Researcher: The target is a DUF1330 domain-containing protein from Alphaproteobacteria, with this sequence: MLPAQLLRNENELAVIKAIAQSGNDGPVLMLNLNRYKAGSGFPGDGIHGDYIAGLERFLPAVGGRILWRQPVHGQAVGEQNIDEILAAWYPSHQSFLDLSTAPGAAENYRLRGECVAYAVIHRCSGDQFPFSPSS

The starting design is a 70-residue minibinder: MKGYKSGQFDEETIEEYVKVLKSSNGDYSNLEGMFYLFPPELVEEIAEYAKEAGDKINYDFLSKIIKSRQ

Backbone model:
């Protein structure tokens, strides 16, 4: 079976595509909850450092950017075992959909594959503070 | 350009993914996930490029992914 990080949620992607095609597309925050591979160098060294630096260089190709990220030091409730929360902002849902074909995508996804052991991405409102650069 | 013609995706985009696949030397353990995240039509164009280039190992890997998603 595929690892959790390999799963597309096709129903949610269909919603994202419908919004992108609606003529009323708007900003979106994709909240990434990541666990990194052993030996990745988290926080900030080795492959983790390369991945984050690469992501900061790559996201502008679609108008996106990292708004903030924070290491997870513990979970007061729940057992998700996450290393980092990373808030990736995009000016439109279409911008998110364009990631796999934007300039630099191949290197970005190569680094992500070497670095990230588990991830979920939550689609959140991107038009208000703290979920927008202009809030 | 042996038989490959650009489809709906930019040829440079396809070529960059092919470079990533070639650098793996058949070890796909860190790469397989991205091809399950991508639109199926993108994976199909990358596979067609590999096929036309005679890159059987990478073509077979991508064909497996394409088949498993059907």
């Amino acid at each position: 079976m595929l690892p959790a990080q390999l799963l597309r949620n096709e129903n949610e992607l269909a919603v994202i595509k419908a919004i992108a095609q609606s003529g009323n597309d708007g900003p979106v925050l994709m909240l990434n909850l990541n666990r990194y591979k052993a030996g990745s160098g988290f926080p900030g060294d080795g492959i983790h450092g390369d991945y984050i630096a690469g992501l900061e260089r790559f996201l502008p190709a679609v108008g996106g950017r990292i708004l903030w990220r924070q290491p997870v030091h513990g979970q007061a409730v729940g057992e998700q075992n996450i290393d980092e929360i990373l808030a990736a902002w995009y000016p439109s849902h279409q911008s998110f959909l364009d990631l796999s074909t934007a300039p630099g995508a191949a290197e970005n996804y190569r680094l992500r594959g070497e670095c990230v052991a588990y991830a979920v991405i939550h689609r959140c409102s991107g038009d208000q503070f703290p979920f927008s650069p202009s809030s | 350009m042996k038989g490959y013609k650009s489809g709906q995706f930019d040829e440079e985009t396809i070529e960059e993914y092919v470079k990533v696949l070639k650098s793996s030397n058949g070890d796909y353990s860190n790469l397989e996930g991205m091809f399950y995240l991508f639109p199926p039509e993108l994976v199909e164009e990358i596979a067609e490029y590999a096929k036309e280039a005679g890159d059987k190992i990478n073509y077979d890997f991508l064909s497996k992914i394409i088949k498993s998603r059907q």

How does it sit on the target?

Modeller: All structures and binding effects here are predicted by computation, not measured in a laboratory. The binder's F9, T13 and L42 gather around target T101. On its first helix, Y17 hydrogen-bonds to the backbone of target S100, and V20 rests against target A106 and R110. Binder N30, M34 and F38 line the target helix carrying Y109, G113 and E114. Binder Y36 meets target L2, while the backbones of binder L37 and F38 hydrogen-bond to target R8.

Researcher: How does the binder variant Y17R fare against the starting design?

Modeller: It is predicted to fare far worse. Besides bonding to target S100, the tyrosine lies against target A105 and A106. With arginine, the binder has no reliable placement, perhaps because a flexible, charged chain suits this small nonpolar patch poorly.

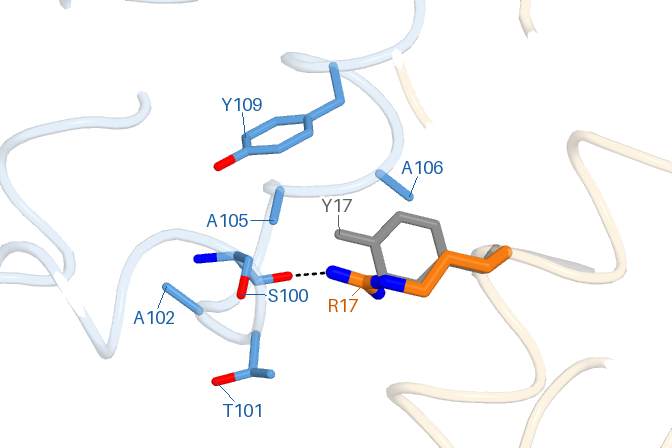
Y17R near target S100, A105, A106 and Y109, with the old side chain gray, the new one orange and target residues blue. These views use one predicted model apiece and draw its polar contacts as dashes; the text follows the consensus of the predictions, so the two can differ.

Researcher: Does N30L weaken the interaction?

Modeller: Yes, the modelled interaction weakens sharply. This loop asparagine hydrogen-bonds to target K37 and touches target G113 and E114. Leucine's side chain cannot make that bond, which may be why the binding mode becomes uncertain.

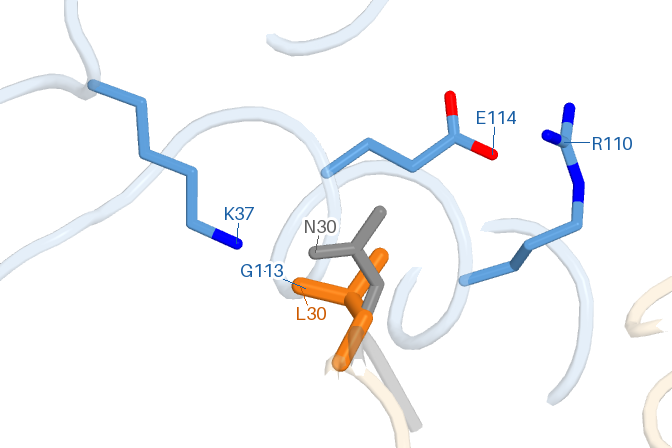
N30L laid onto the earlier design's pose, with target K37, R110, G113 and E114.

Researcher: How does Y17W change binding?

Modeller: It severely erodes predicted binding. Tryptophan keeps the tyrosine's contacts and adds target Y109, but the binder shifts and its L37 loses the backbone bond to target R8. The larger ring seems to fit only at a cost elsewhere.

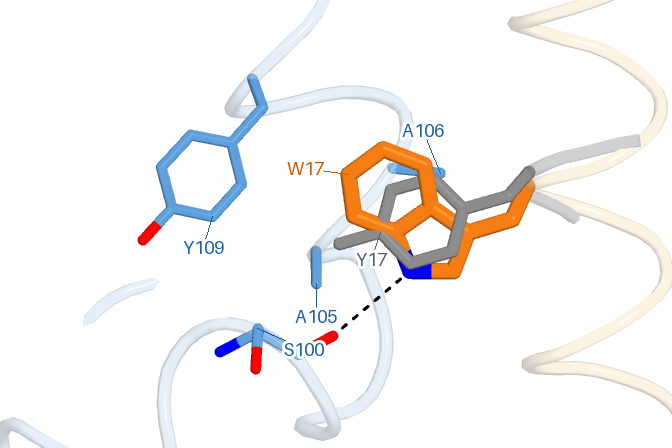
Y17W beside target S100, A105, A106 and Y109.

Researcher: What happens to predicted affinity with F38K?

Modeller: It falls steeply. From the loop after the second helix, phenylalanine covers target S100 and Y109. Lysine leaves no dependable pose, plausibly because it puts a charge where nonpolar packing is needed.

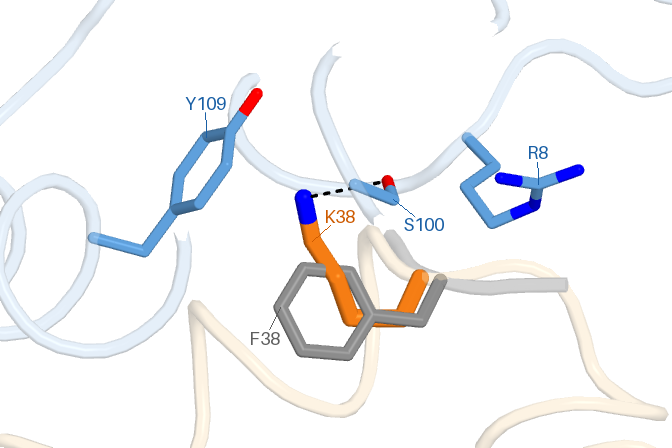
F38K with target R8, S100 and Y109.

Researcher: Does R69D retain less affinity than the best design so far?

Modeller: Yes, it is predicted to retain far less. This fourth-helix arginine lies near target R8, so aspartate might seem to turn repulsion into attraction. Yet no convincing complex emerges, and the contacts do not explain why.

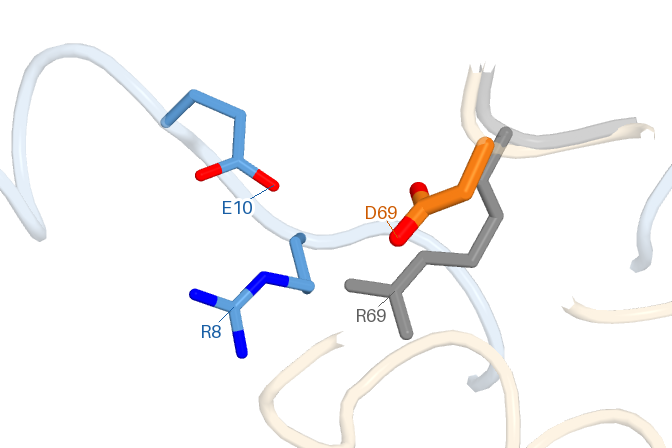
R69D laid onto the earlier design's pose, with target R8 and E10.

Researcher: Where does Y17F stand relative to the best design so far?

Modeller: Far behind in predicted binding, with its placement in doubt. Phenylalanine keeps the ring but lacks the hydroxyl for bonding to target S100. Together with arginine and tryptophan, this suggests the site needs both tyrosine's shape and its hydrogen bond.

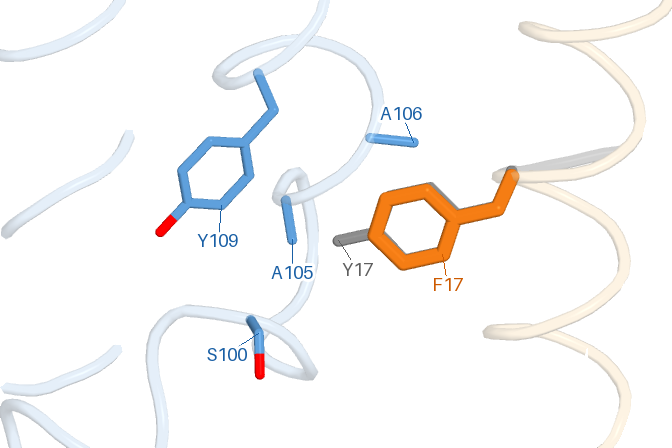
Y17F among target S100, A105, A106 and Y109.

Researcher: How does L31A fare?

Modeller: Much worse, by the prediction. This loop leucine only grazes target R110, yet alanine leaves the pose unresolved. So light a contact hardly accounts for that; leucine may also support the binder's own loop.

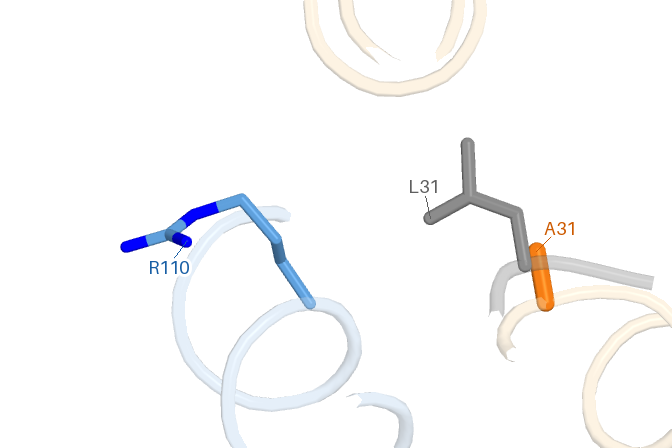
L31A beside target R110.

Researcher: Does E16K weaken the interaction?

Modeller: Yes, it is expected to weaken it greatly. The first-helix glutamate just brushes target A106, and with lysine the binder cannot be placed with confidence. The charge reversal may matter, but no contact shows how.

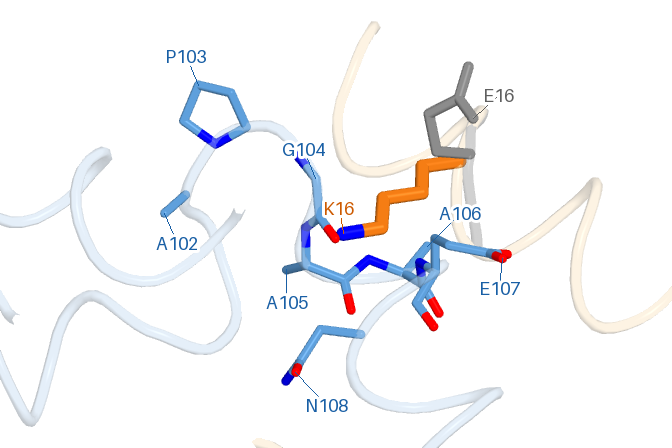
E16K laid onto the earlier design's pose, with target residues A102 through N108.

Researcher: How does E32L change binding?

Modeller: It erodes computed binding. This second-helix glutamate has no lasting target contact, and leucine only skims target L2. It probably exposes a greasy side chain for little return.

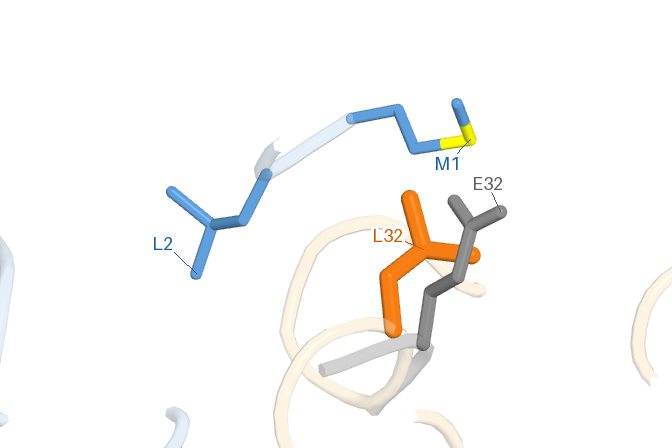
E32L near target M1 and L2.

Researcher: Describe the change in predicted affinity with L42A.

Modeller: It drops heavily. The third-helix leucine sits against target S100 and T101. Alanine is probably too short to fill that space, and the variant has no well-defined pose.

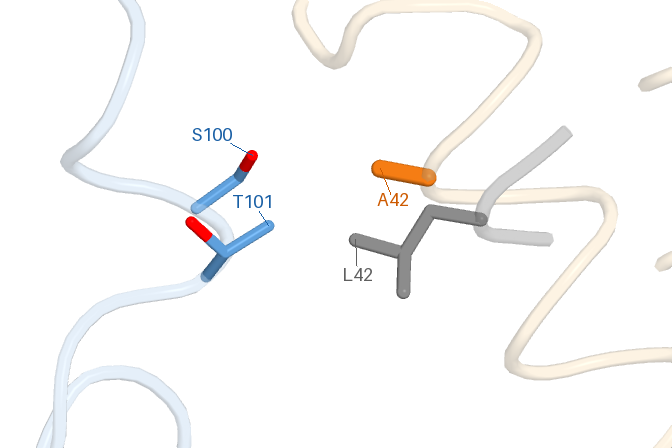
L42A with target S100 and T101.

Researcher: Does T13A retain less affinity than the best design so far?

Modeller: No, it is predicted to hold more, and later variants build on it. This first-helix position gives up a hydrogen bond to the backbone of target T101 but still touches that residue, while binder L31 settles against target R110. Alanine's small size and preference for helices may outweigh the lost bond.

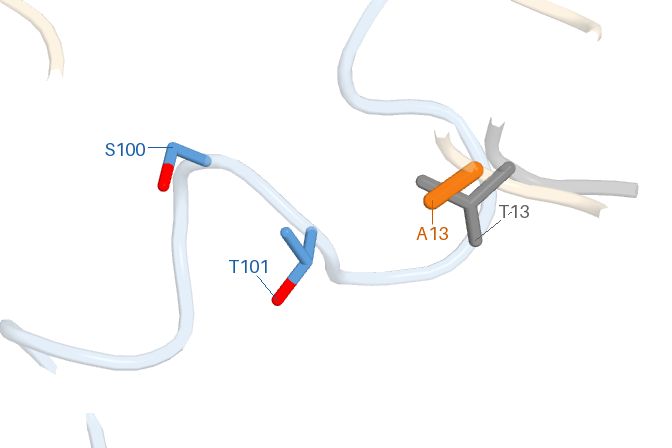
T13A beside target S100 and T101.

Researcher: Where does adding L31E leave the design?

Modeller: Far behind T13A alone in modelled binding. Glutamate could in principle pair with target R110, but no trustworthy pose results. Since alanine also does badly, the position seems to need leucine's nonpolar bulk, whether against that arginine or within the binder.

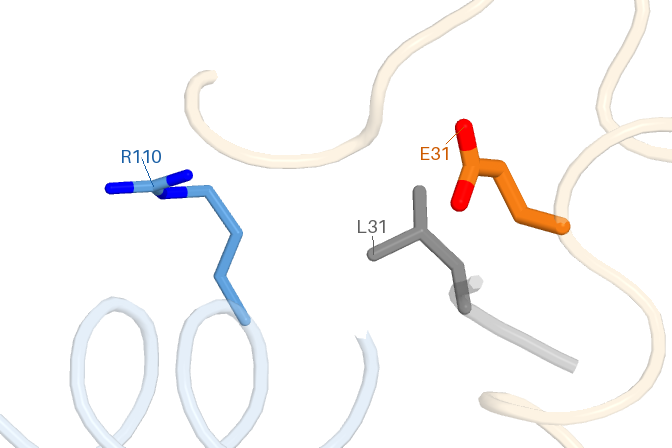
L31E next to target R110.

Researcher: How does P40D fare against the best design so far?

Modeller: It is predicted to fare far worse. The proline, early in the third helix, makes no consistent target contact, and aspartate scarcely reaches target R8. Those contacts leave the loss unexplained.

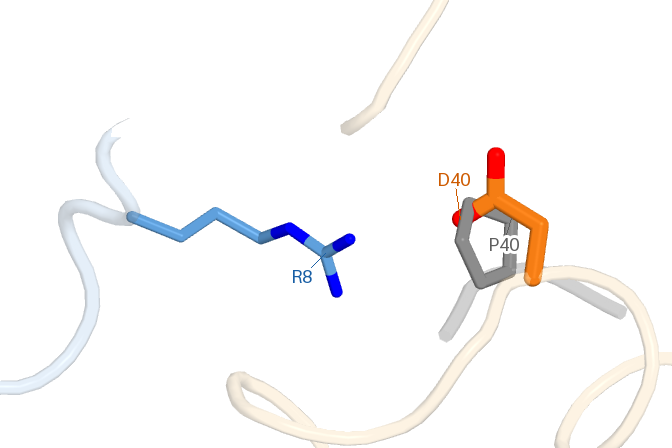
P40D near target R8.

Researcher: Does M34Y weaken the interaction?

Modeller: Yes, the computed interaction weakens. On the second helix, tyrosine keeps methionine's contact with target Y109 and adds packing and a hydrogen bond with target R112. Binder Y36 and L37 also gain contacts with target R8. However, binder A13 loses target T101 and binder L31 loses target R110, so the bulkier residue may trade away more useful packing.

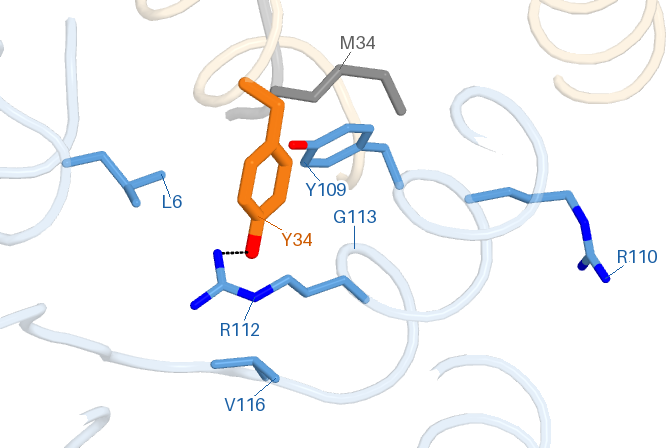
M34Y among target L6, Y109, R110 and R112.

Researcher: How does F38L change binding?

Modeller: It leaves predicted binding about as it is, and is not carried forward. Leucine holds on to target Y109 but not target S100. Meanwhile binder E16 meets target P103 and hydrogen-bonds to the backbones of target G104 and A105, possibly compensating. An aromatic ring appears dispensable here.

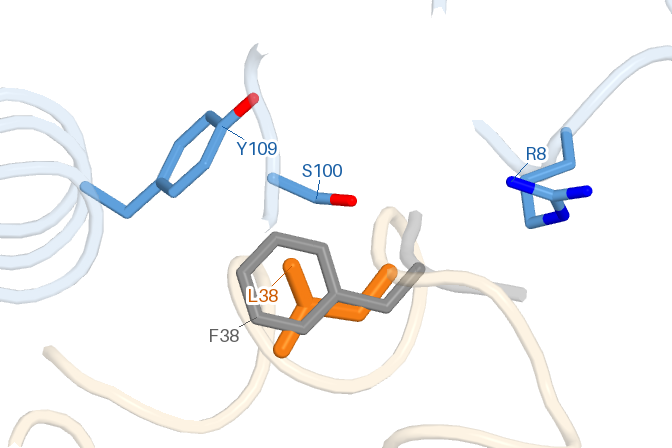
F38L with target R8, S100 and Y109.

Researcher: What does E16W do to predicted affinity?

Modeller: It falls sharply. Glutamate's touch on target A106 is slight, and tryptophan leaves the docking uncertain. As with lysine, the contacts offer no clear cause, though both substitutions remove a negative charge.

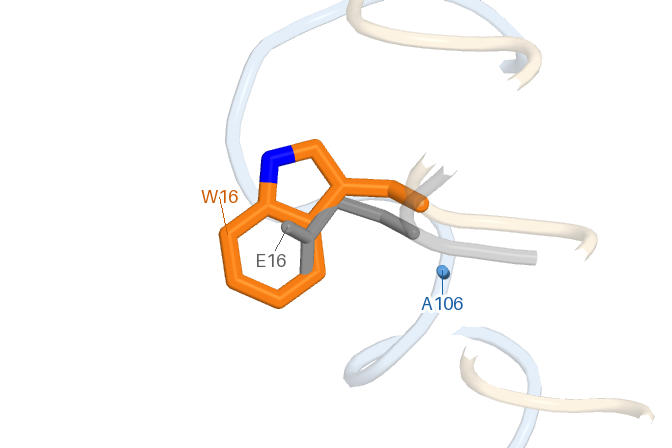
E16W beside target A106.

Researcher: Does F38A retain less affinity than the best design so far?

Modeller: Yes, it is expected to retain less. Alanine loses the packing on target S100 and Y109 and only grazes target R8, while binder Y17 loses its packing on target S100 and A105. Binder E16 gains the same contacts as with F38L, so the difference likely lies in having a sizeable nonpolar side chain at position 38.

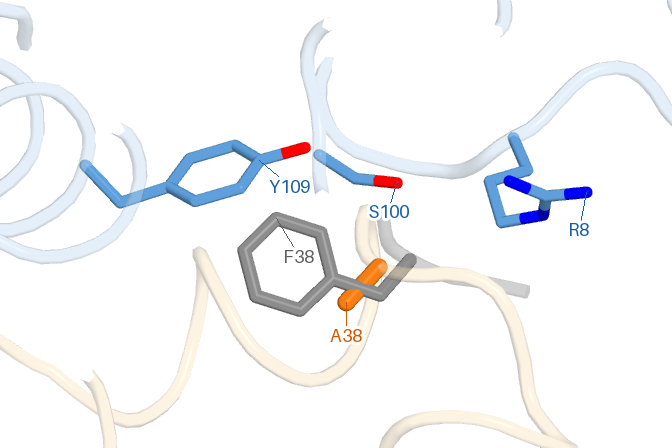
F38A near target R8, S100 and Y109.

Researcher: Where does F9Y stand relative to the best design so far?

Modeller: Ahead in predicted binding, so it is kept alongside T13A. In the loop before the first helix, either ring rests on target T101, and binder L37 now reaches target Y109 too. The hydroxyl shows no new bond to the target, so the benefit may come from a subtle change in seating.

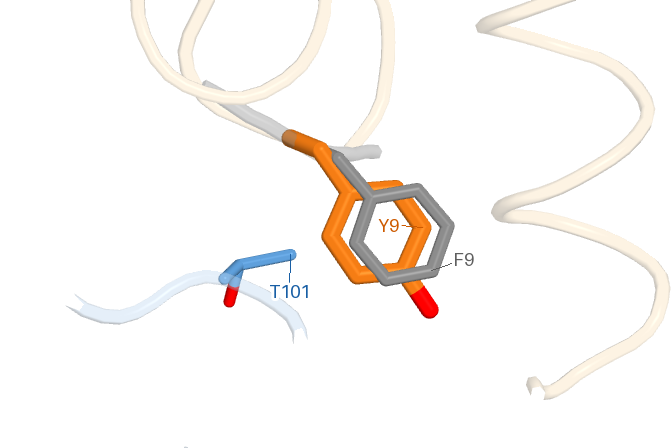
F9Y beside target T101.

Researcher: How does P40L fare on top of F9Y+T13A?

Modeller: It is predicted to fare better, and is kept. Neither proline nor leucine makes a persistent target contact, so the effect is presumably indirect. Leucine may suit the local helix or the binder's own packing; merely removing proline seems insufficient, given the result with aspartate.

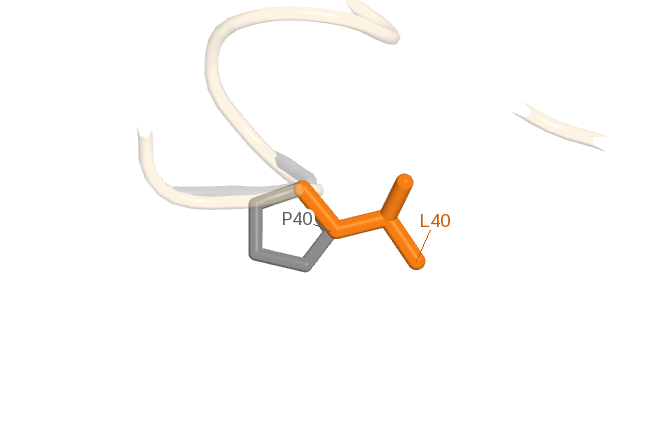
P40L, with no target residue close enough to be drawn.

Researcher: Which design is best overall?

Modeller: F9Y+T13A+P40L, which is predicted to bind far better than the start and has a confidently modelled interface. Its sequence is: MKGYKSGQYDEEAIEEYVKVLKSSNGDYSNLEGMFYLFPLELVEEIAEYAKEAGDKINYDFLSKIIKSRQ

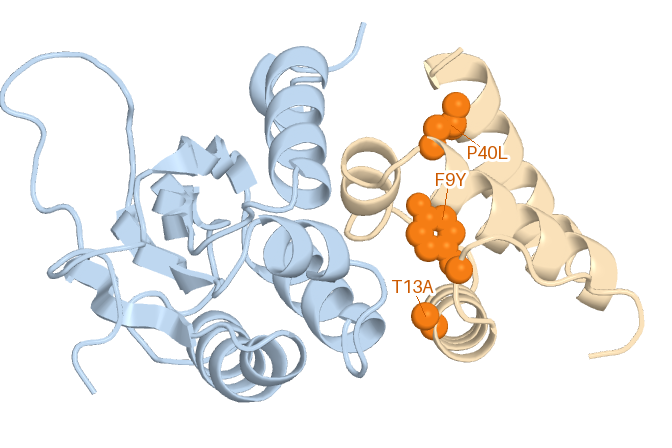
The whole final complex, with the target pale blue, the binder pale orange and the side chains of F9Y+T13A+P40L as orange spheres.

Researcher: What does this target want from a binder?

Modeller: The predictions favor nonpolar packing across the target's S100 and T101 loop and the following helix, secured by a few hydrogen bonds. In the binder, that means tyrosine at 9, a small alanine at 13 and leucine at 42 around target T101. Binder V20 and L31 cover target R110, while binder M34, L37 and either phenylalanine or leucine at 38 cover target Y109. The polar anchors are binder Y17 to the backbone of target S100, binder N30 to target K37, and the backbone of binder L37 to target R8. Away from the contacts, leucine is favored at binder position 40.

They disfavor replacing binder Y17 or N30, shrinking 31, 38 or 42 to alanine, putting tyrosine at 34, or placing lysine at 38. Binder E16 and E32 are best left alone despite their sparse contacts. Nor do they favor adding an acid simply because a target arginine is near: at binder positions 31, 40 and 69, that greatly lowers predicted binding.